A glutamine on a strand of thioredoxin, a small redox protein, offers its amide to a nanobody from the edge of a largely nonpolar surface. An amide can both donate and accept hydrogen bonds, so it can engage several partners at once. The structures and binding effects described here are all computed, and none has been measured.

The thioredoxin target: MSTHEITLENFGATVEQDGIVLLDFWAGWCGPCRQFAPVFDKAAQAHPDITFGKIDTEAQQQLAGSLGIRSIPTLMAFRDGVLVFNQPGALPAAQFEQLIDAVEGLDMDEVRAEIAKSESDQASS

The starting nanobody: QVKLQESGGGLVQPGESLTLSCAVSVRISSILFMGWYRQAPGKQREMVASILGKKFLIYLDSVKGRFTVSRDNTKNTVKLQMNSLKPEDTAIYYCNAGRYRGGGVENYWGQGTQVTVSS

A model of the two together, with the target as the first chain:
Amino acid sequence: MSTHEITLENFGATVEQDGIVLLDFWAGWCGPCRQFAPVFDKAAQAHPDITFGKIDTEAQQQLAGSLGIRSIPTLMAFRDGVLVFNQPGALPAAQFEQLIDAVEGLDMDEVRAEIAKSESDQASS
Amino acid sequence: QVKLQESGGGLVQPGESLTLSCAVSVRISSILFMGWYRQAPGKQREMVASILGKKFLIYLDSVKGRFTVSRDNTKNTVKLQMNSLKPEDTAIYYCNAGRYRGGGVENYWGQGTQVTVSS
């Protein structure tokens, strides 16, 4: 199973779909990105029910900028259109599988309820 | 202004234990991401132990079974219990917390606390 190239044009449709979408933000000059790429690619082969997308930050500077990407590699996870993980850095293969398992295990009703509570807490000052 | 304040770092002997604590200055969502990263000189920052959502723990393999991450949502604190410390655990440890804000996730980082395990 191959990974998908993500651009400004297809980003929205990709992340809004039901299920899990994992995004790897990378660039060719980035040594740690090259080390993470085989980990990401192998996970894509092992998880055909998950969408694995790669964003070349040199080719997609406007997209990366609008998403607040300040360092690479950066890994994002969406589940059912909700951003549930956004952290800089690569993960070793076993740790990445733990992340995938965690995202698969989330109760999205609980996630949405906690997001609503967090927004209420911030509004109440 | 959200601030993260780490405490509990120090110099220890191999095999000893430390508890790191991280206090968050404002309320944060408990369901996104909270945890600990570390960075040794000349190395990349790596995720050590983290909590996704309320109960999903994510550990670096080399610390699994020795380190335990936990949080107290009432006090908005995250703790890292580090047992059986080894010289390779020497690093600056950073607290990280993420909360949902305005359709995205804002990440907050502490200034770091040094953990040194003598060889």
């Amino acid at each position: 199973m191959s990974t998908h190239e993500i651009t400004l044009e297809n980003f929205g449709a990709t992340v809004e779909q039901d299920g899990i979408v994992l995004l790897d933000f990378w660039a060719g000059w980035c040594g740690p990105c090259r080390q993470f790429a085989p980990v990401f690619d192998k996970a894509a082969q092992a998880h055909p029910d998950i969408t694995f997308g790669k964003i070349d930050t040199e080719a997609q500077q406007q997209l990366a900028g609008s998403l607040g990407i300040r360092s690479i590699p950066t890994l994002m996870a969406f589940r059912d259109g909700v951003l549930v993980f956004n952290q800089p850095g690569a993960l070793p293969a076993a740790q990445f599988e733990q992340l995938i398992d965690a995202v698969e295990g989330l109760d999205m009703d609980e996630v949405r309820a906690e997001i609503a509570k967090s927004e209420s807490d911030q509004a109440s000052s | 202004q959200v601030k993260l304040q780490e405490s509990g770092g120090g110099l220890v002997q191999p095999g000893e234990s430390l508890t790191l604590s991280c206090a968050v200055s404002v309320r944060i969502s408990s369901i996104l991401f909270m945890g600990w990263y570390r960075q040794a000189p000349g190395k990349q920052r790596e995720m050590v132990a983290s909590i996704l959502g309320k109960k999903f723990l994510i550990y670096l393999d080399s610390v699994k079974g020795r380190f335990t991450v936990s949080r107290d949502n009432t006090k908005n604190t995250v703790k890292l219990q580090m047992n059986s410390l080894k010289p390779e655990d020497t690093a600056i440890y950073y607290c990280n917390a993420g909360r949902y804000r305005g359709g995205g996730v804002e990440n907050y980082w502490g200034q770091g606390t040094q953990v040194t395990v003598s060889s």

Residues are numbered sequentially along each chain, without an antibody numbering scheme. The glutamine is the target's Gln87, hydrogen-bonded to the binder's Tyr37, Asn96 and Asn107. Nearby, CDR2 lies along the target helix bearing Gln98 and Ala102, while CDR3 reaches the last helix, around Ile115. Every swap is made in the binder, and each mutant is built on and compared with the running best, initially the starting design.

The first mutant changes CDR3 Tyr100 to Asp and Asn107 to Asp. The tyrosine rests on the target's Ile115, its backbone bonding to Ser118 and Gln122, while the asparagine bonds to Gln87 and the Asn86 backbone. The pair is predicted to weaken binding. Both aspartates only graze the target, and neighboring contacts with Gln122 disappear. Lost ring packing and a lost hydrogen-bond donor are both plausible causes.

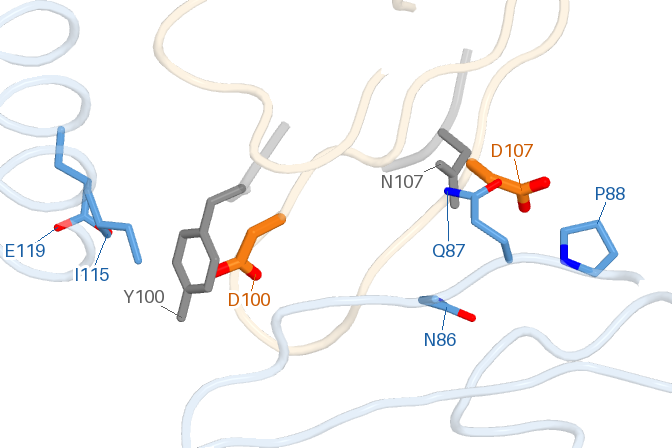
Tyr100 to Asp and Asn107 to Asp near the target's Asn86, Gln87 and Ile115, with old side chains gray, new ones orange and target residues blue. The close-ups each come from a single predicted structure, whose polar contacts are dashed; some don't hold up in repeat predictions, and the text doesn't count them.

Leu52 to Ile alters a CDR2 residue nestled against the target's Ala102, Val103 and Leu106. This mutant comes out behind in the prediction. Isoleucine keeps Ala102 and finds Phe85 but loses the other partners, suggesting that a side chain branched nearer the backbone fits this hollow less well.

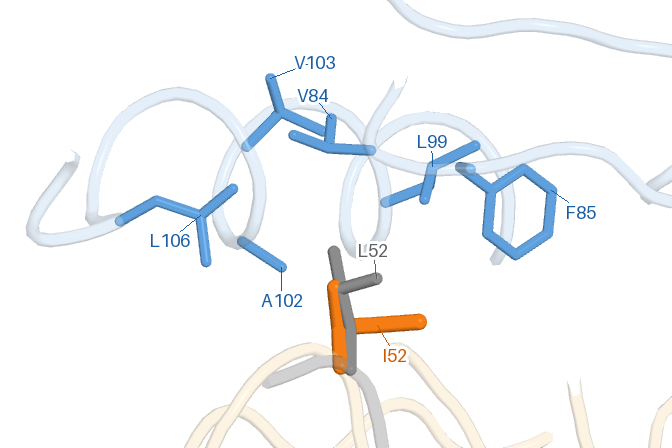
Leu52 to Ile among the target's Phe85, Ala102, Val103 and Leu106.

Asn107 to His revisits the link to the target's Gln87 and Asn86 backbone. The swap is predicted to destabilize the complex. Histidine preserves the backbone bond and leans on Asn86, but lets go of Gln87, which probably accounts for the cost.

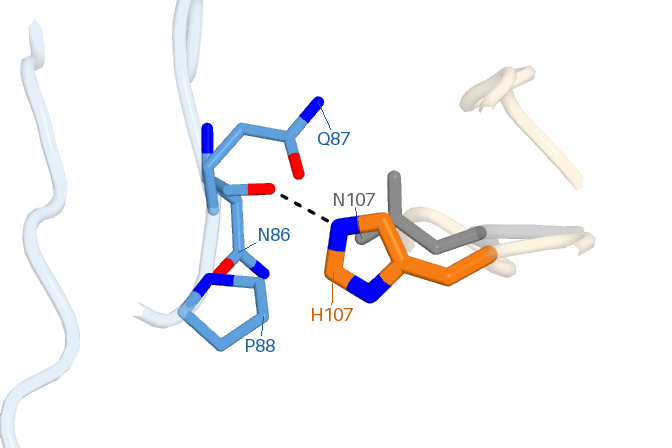
Asn107 to His beside the target's Asn86, Gln87 and Pro88.

In CDR2, Ile58 lies across the target's Gln95, Gln98, Leu99 and Ala102. Changing Ile58 to Met is predicted to impair binding. Methionine retains only Gln98 and Leu99, and its flexible, unbranched chain may be harder to settle against the helix.

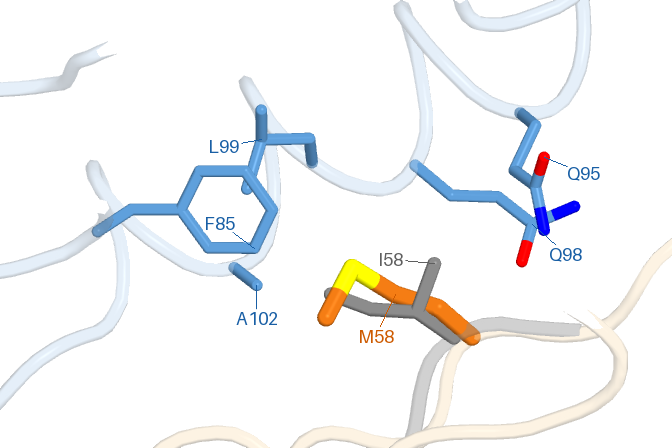
Ile58 to Met against the target's Gln95, Gln98, Leu99 and Ala102.

Gly102 to Arg adds a long, charged side chain at a CDR3 position with no lasting target contact. The mutant is predicted to strengthen binding greatly and becomes the running best. Arginine has no consistent partner either, so contacts do not explain the gain. Replacing glycine may restrict the loop to a useful shape.

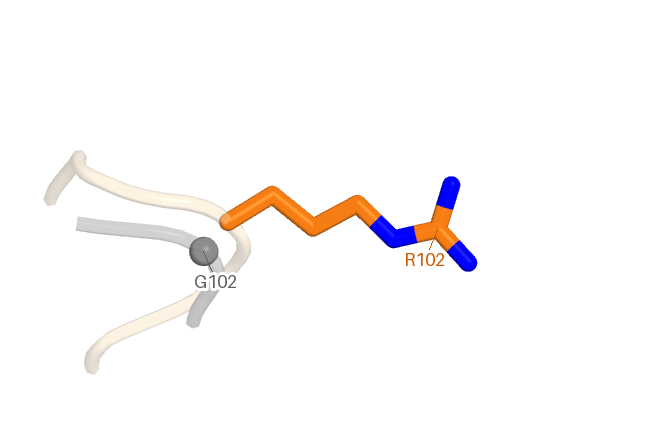
Gly102 to Arg, with no target residue close enough to be drawn.

Leu32 to Arg in CDR1 is paired with Gly53 to Phe in CDR2. The leucine touches the target's Val84 and Val111, and the glycine just brushes Leu106. Together the swaps are predicted to weaken binding. Arginine turns toward Glu114 and bonds to its backbone, while phenylalanine settles on Val84, Leu106 and Val111. The binder's Leu52 loses Ala102 and Leu106, hinting at crowding, though either swap could be responsible.

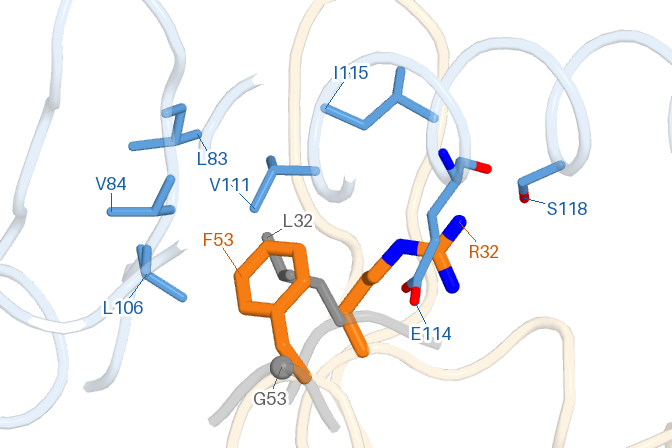
Leu32 to Arg and Gly53 to Phe near the target's Val84, Leu106, Val111 and Glu114.

Val105 to Leu lengthens a CDR3 side chain that meets the target's Leu83 and Asn86. Predicted to stabilize the complex, it joins Arg102 in the running best. Leucine spreads over Leu83, Val84 and Phe85, and the binder's Tyr100 and Leu60 pick up the target's Val111 and Pro92, respectively. Fuller cover of the nonpolar strand is the likely benefit.

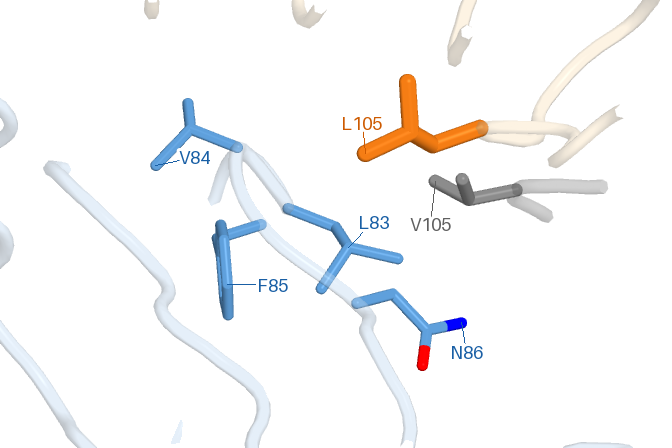
Val105 to Leu along the target's Leu83, Val84, Phe85 and Asn86.

Leu57 to Val shortens a CDR2 residue that only skims the target's Gln98. The prediction puts this mutant behind. Valine skims Gln98 too, while the binder's Leu60 loses the target's Pro92. Any effect is probably indirect.

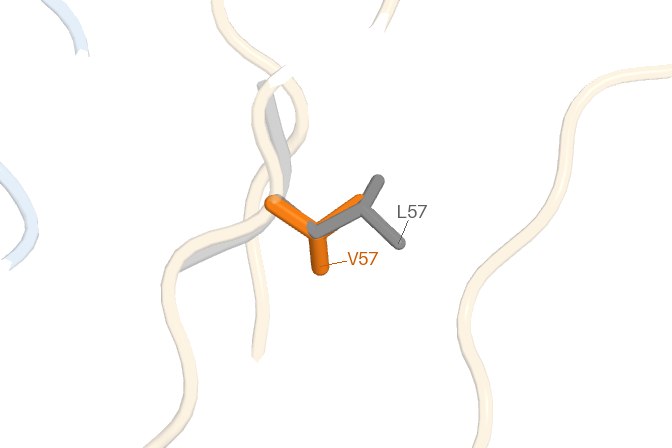
Leu57 to Val, with no target residue within drawing range.

Ile58 to Leu returns to the residue spanning the target's Gln95, Gln98, Leu99 and Ala102. Predicted binding is essentially unchanged, and isoleucine stays. Leucine keeps only Gln98 and Leu99, just as methionine did, so contacts alone cannot separate the two outcomes. A compact, branched side chain may be what matters.

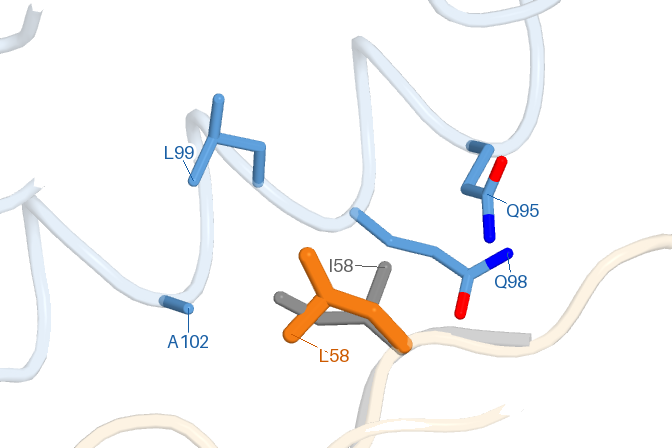
Ile58 to Leu beside the target's Gln95, Gln98, Leu99 and Ala102.

Phe56 to Val removes a CDR2 ring lying over the target's Ala102 and Gly105. The swap is predicted to impair binding severely. Valine makes no stable contact, and the binder's Met47, Leu52 and Ile58 each lose some hold on the same helix. Leaving this spot uncovered seems to unsettle the surrounding surface.

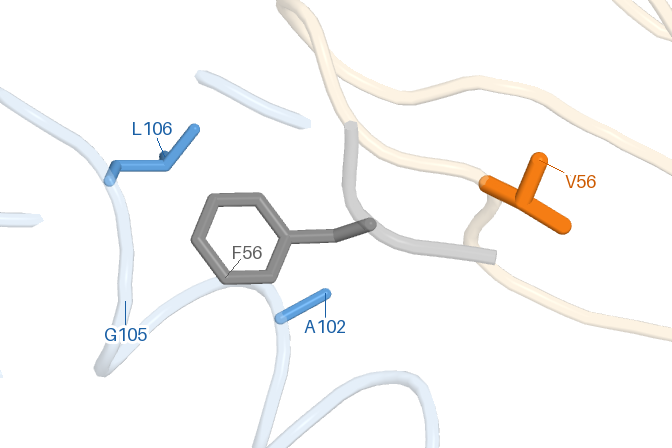
Phe56 to Val over the target's Ala102, Gly105 and Leu106.

Tyr100 to Trp enlarges a ring that now rests on the target's Val111 and Ile115 and hydrogen-bonds to the Leu83 backbone. The mutant is predicted to destabilize the complex. Of these partners, tryptophan keeps only Ile115. It lacks the hydroxyl that presumably makes the bond, and its bulk may fit poorly between strand and helix.

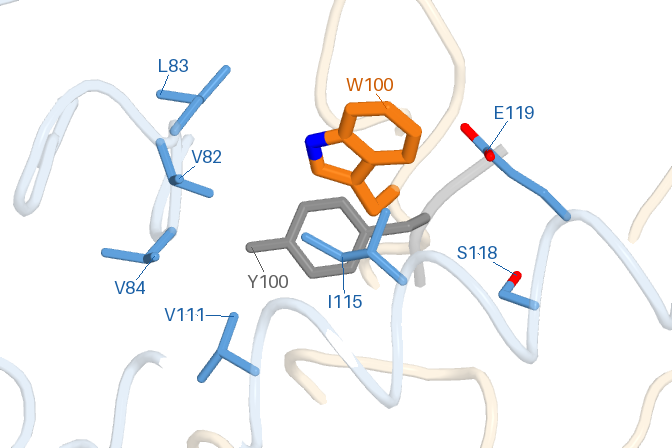
Tyr100 to Trp among the target's Leu83, Val84, Val111 and Ile115.

The next mutant combines Phe33 to Ser with Asn107 to Tyr. The CDR1 phenylalanine lies against the target's Phe85 and Gln87, and the asparagine bonds to Gln87 and the Asn86 backbone. The prediction is about level, and neither swap is kept. Serine loses steady contact, while tyrosine preserves the backbone bond and lies against Asn86 and Gln87. One ring may compensate for the other, but their effects cannot be separated.

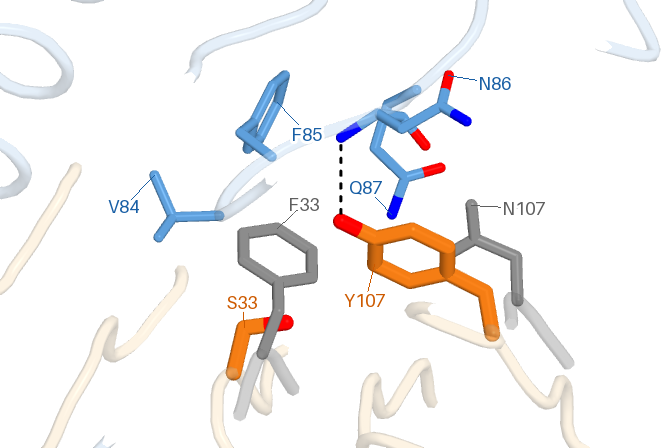
Phe33 to Ser and Asn107 to Tyr around the target's Phe85, Asn86 and Gln87.

Leu57 to Arg puts a charge where the binder scarcely reaches the target's Gln98. This is predicted to weaken binding. Arginine stays equally marginal, and CDR3 even gains contacts with the target's Gln122, so the interface offers no clear explanation.

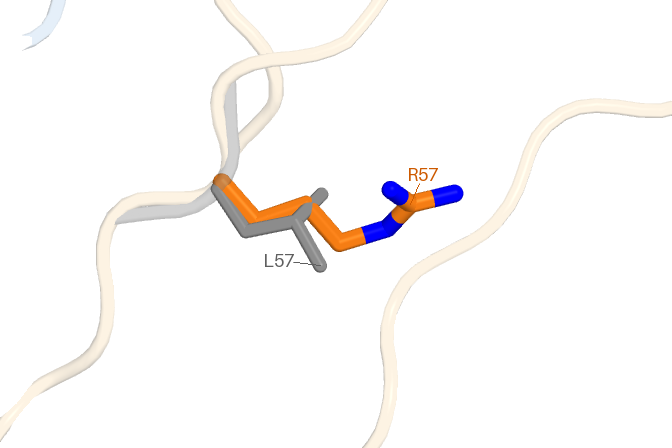
Leu57 to Arg, with no target residue near enough to appear.

Phe56 to Asn comes with Arg101 to Asp. The ring covers the target's Ala102 and Gly105, while the CDR3 arginine lightly touches Ser118, Gln122 and Ser125. The pair comes out ahead in the prediction, and both swaps enter the running best. Unlike valine, asparagine maintains contact with Ala102 and Gly105, perhaps because its flat amide can lie along the helix as the ring did. Aspartate just grazes Ser118. Neither swap can be credited alone.

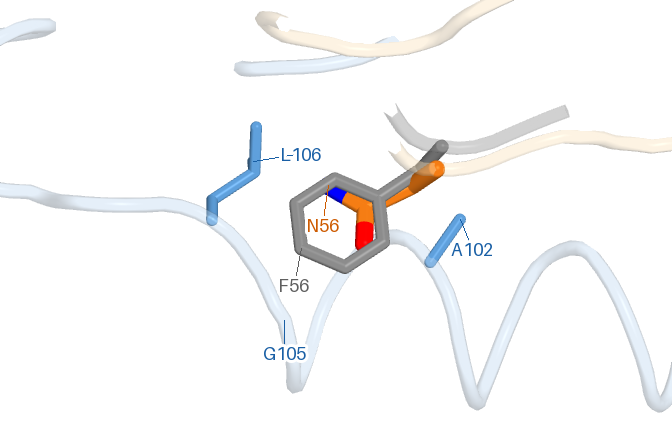
Phe56 to Asn over the target's Ala102, Gly105 and Leu106.

Phe33 to Leu and Asp101 to Glu alter a ring against the target's Phe85 and Gln87 and an acid at the fringe of Ser118. Predicted binding hardly moves, so the running best stands. Leucine keeps the ring's partners and glutamate remains peripheral, though the binder's Gly103 loses a backbone bond to Ser118. Position 33 apparently need not be aromatic.

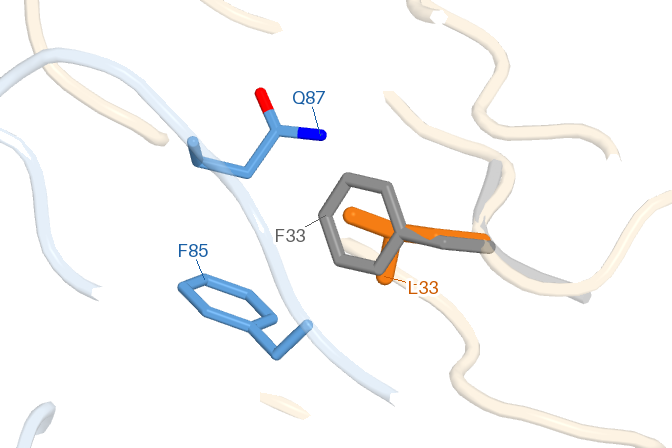
Phe33 to Leu beside the target's Phe85 and Gln87.

Leu32 to Arg, now on its own, replaces a nonpolar contact with the target's Val84. The mutant falls far behind in the prediction. Arginine forms a salt bridge with Glu114 but abandons Val84, and the Gly103 bond to the target's Ser118 is lost. An ion pair near solvent probably cannot repay the lost nonpolar packing.

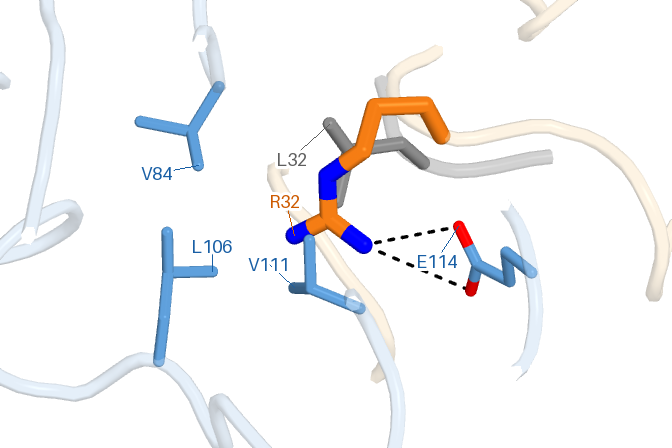
Leu32 to Arg near the target's Val84, Val111 and Glu114.

Leu57 to Phe accompanies Gly103 to His. The leucine brushes the target's Gln98, and the CDR3 glycine bonds through its backbone to Ser118. The pair leaves predicted binding about the same and is not carried forward. Phenylalanine remains marginal and histidine finds no steady partner, so the Ser118 bond looks dispensable unless the other swap offsets its loss.

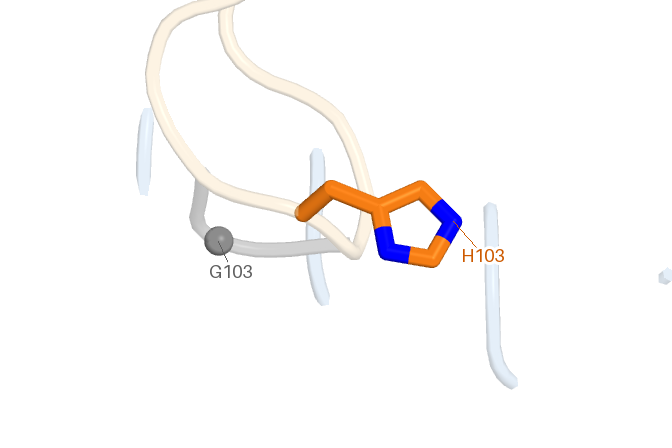
Gly103 to His, with the old binder laid onto the new pose and no target residue close enough to be drawn.

Gly53 to Met adds a side chain where CDR2 passes just within reach of the target's Leu106. It is predicted to impair binding. Methionine touches Leu106, Glu110, Val111 and Glu114, but the binder's Lys54, Asn56 and Tyr100 lose packing against Glu110, Gly105 and Val111, respectively. As with phenylalanine here, added bulk appears to displace established contacts.

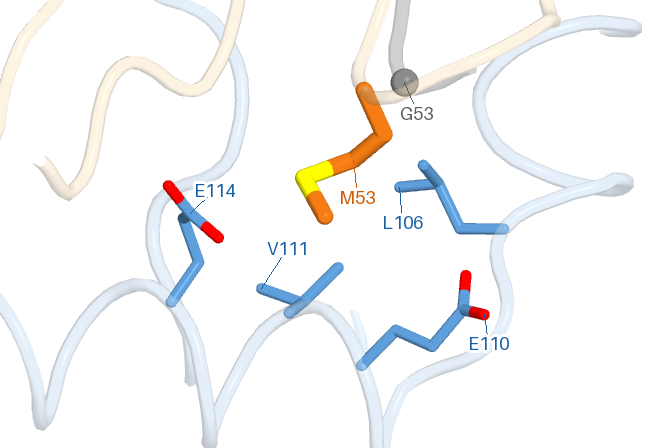
Gly53 to Met among the target's Leu106, Glu110, Val111 and Glu114.

The overall best carries Phe56 to Asn, Arg101 to Asp, Gly102 to Arg and Val105 to Leu. It comes out far ahead of the start in the prediction, with a confidently modelled interface in which Arg102 now touches the target's Gln122.

The final nanobody: QVKLQESGGGLVQPGESLTLSCAVSVRISSILFMGWYRQAPGKQREMVASILGKKNLIYLDSVKGRFTVSRDNTKNTVKLQMNSLKPEDTAIYYCNAGRYDRGGLENYWGQGTQVTVSS

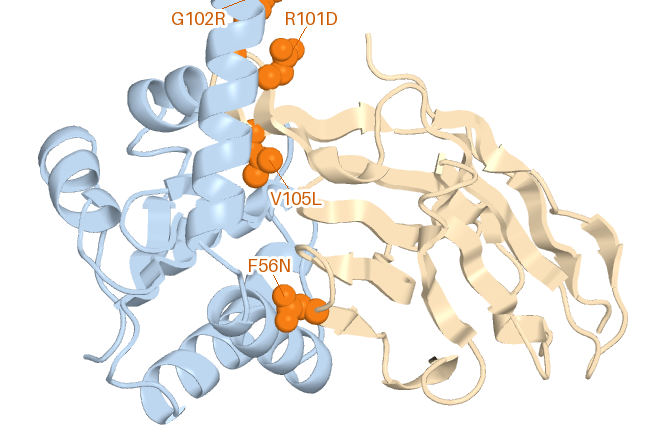
The whole final complex, with the target pale blue, the binder pale orange and side chains that differ from the start as orange spheres.

On the target's strand, the predictions favor nonpolar cover from Leu83 to Phe85, supplied by leucines at binder positions 32 and 105 and phenylalanine or leucine at 33. They favor keeping the target's Gln87 engaged, here through Tyr37, Asn96 and Asn107, although only the last was varied. Tyrosine at 100 suits the gap between the target's Leu83 backbone and Ile115.

Along the helix bearing the target's Ala102, the predictions favor leucine at binder position 52, isoleucine or leucine at 58, and a residue at 56 that stays against Ala102 and Gly105, as phenylalanine and asparagine do. They also prefer arginine to glycine at 102, for reasons the contacts leave open. They disfavor bulk at 53, valine at 56, valine or arginine at 57, and trading the nonpolar contact at 32 for a salt bridge.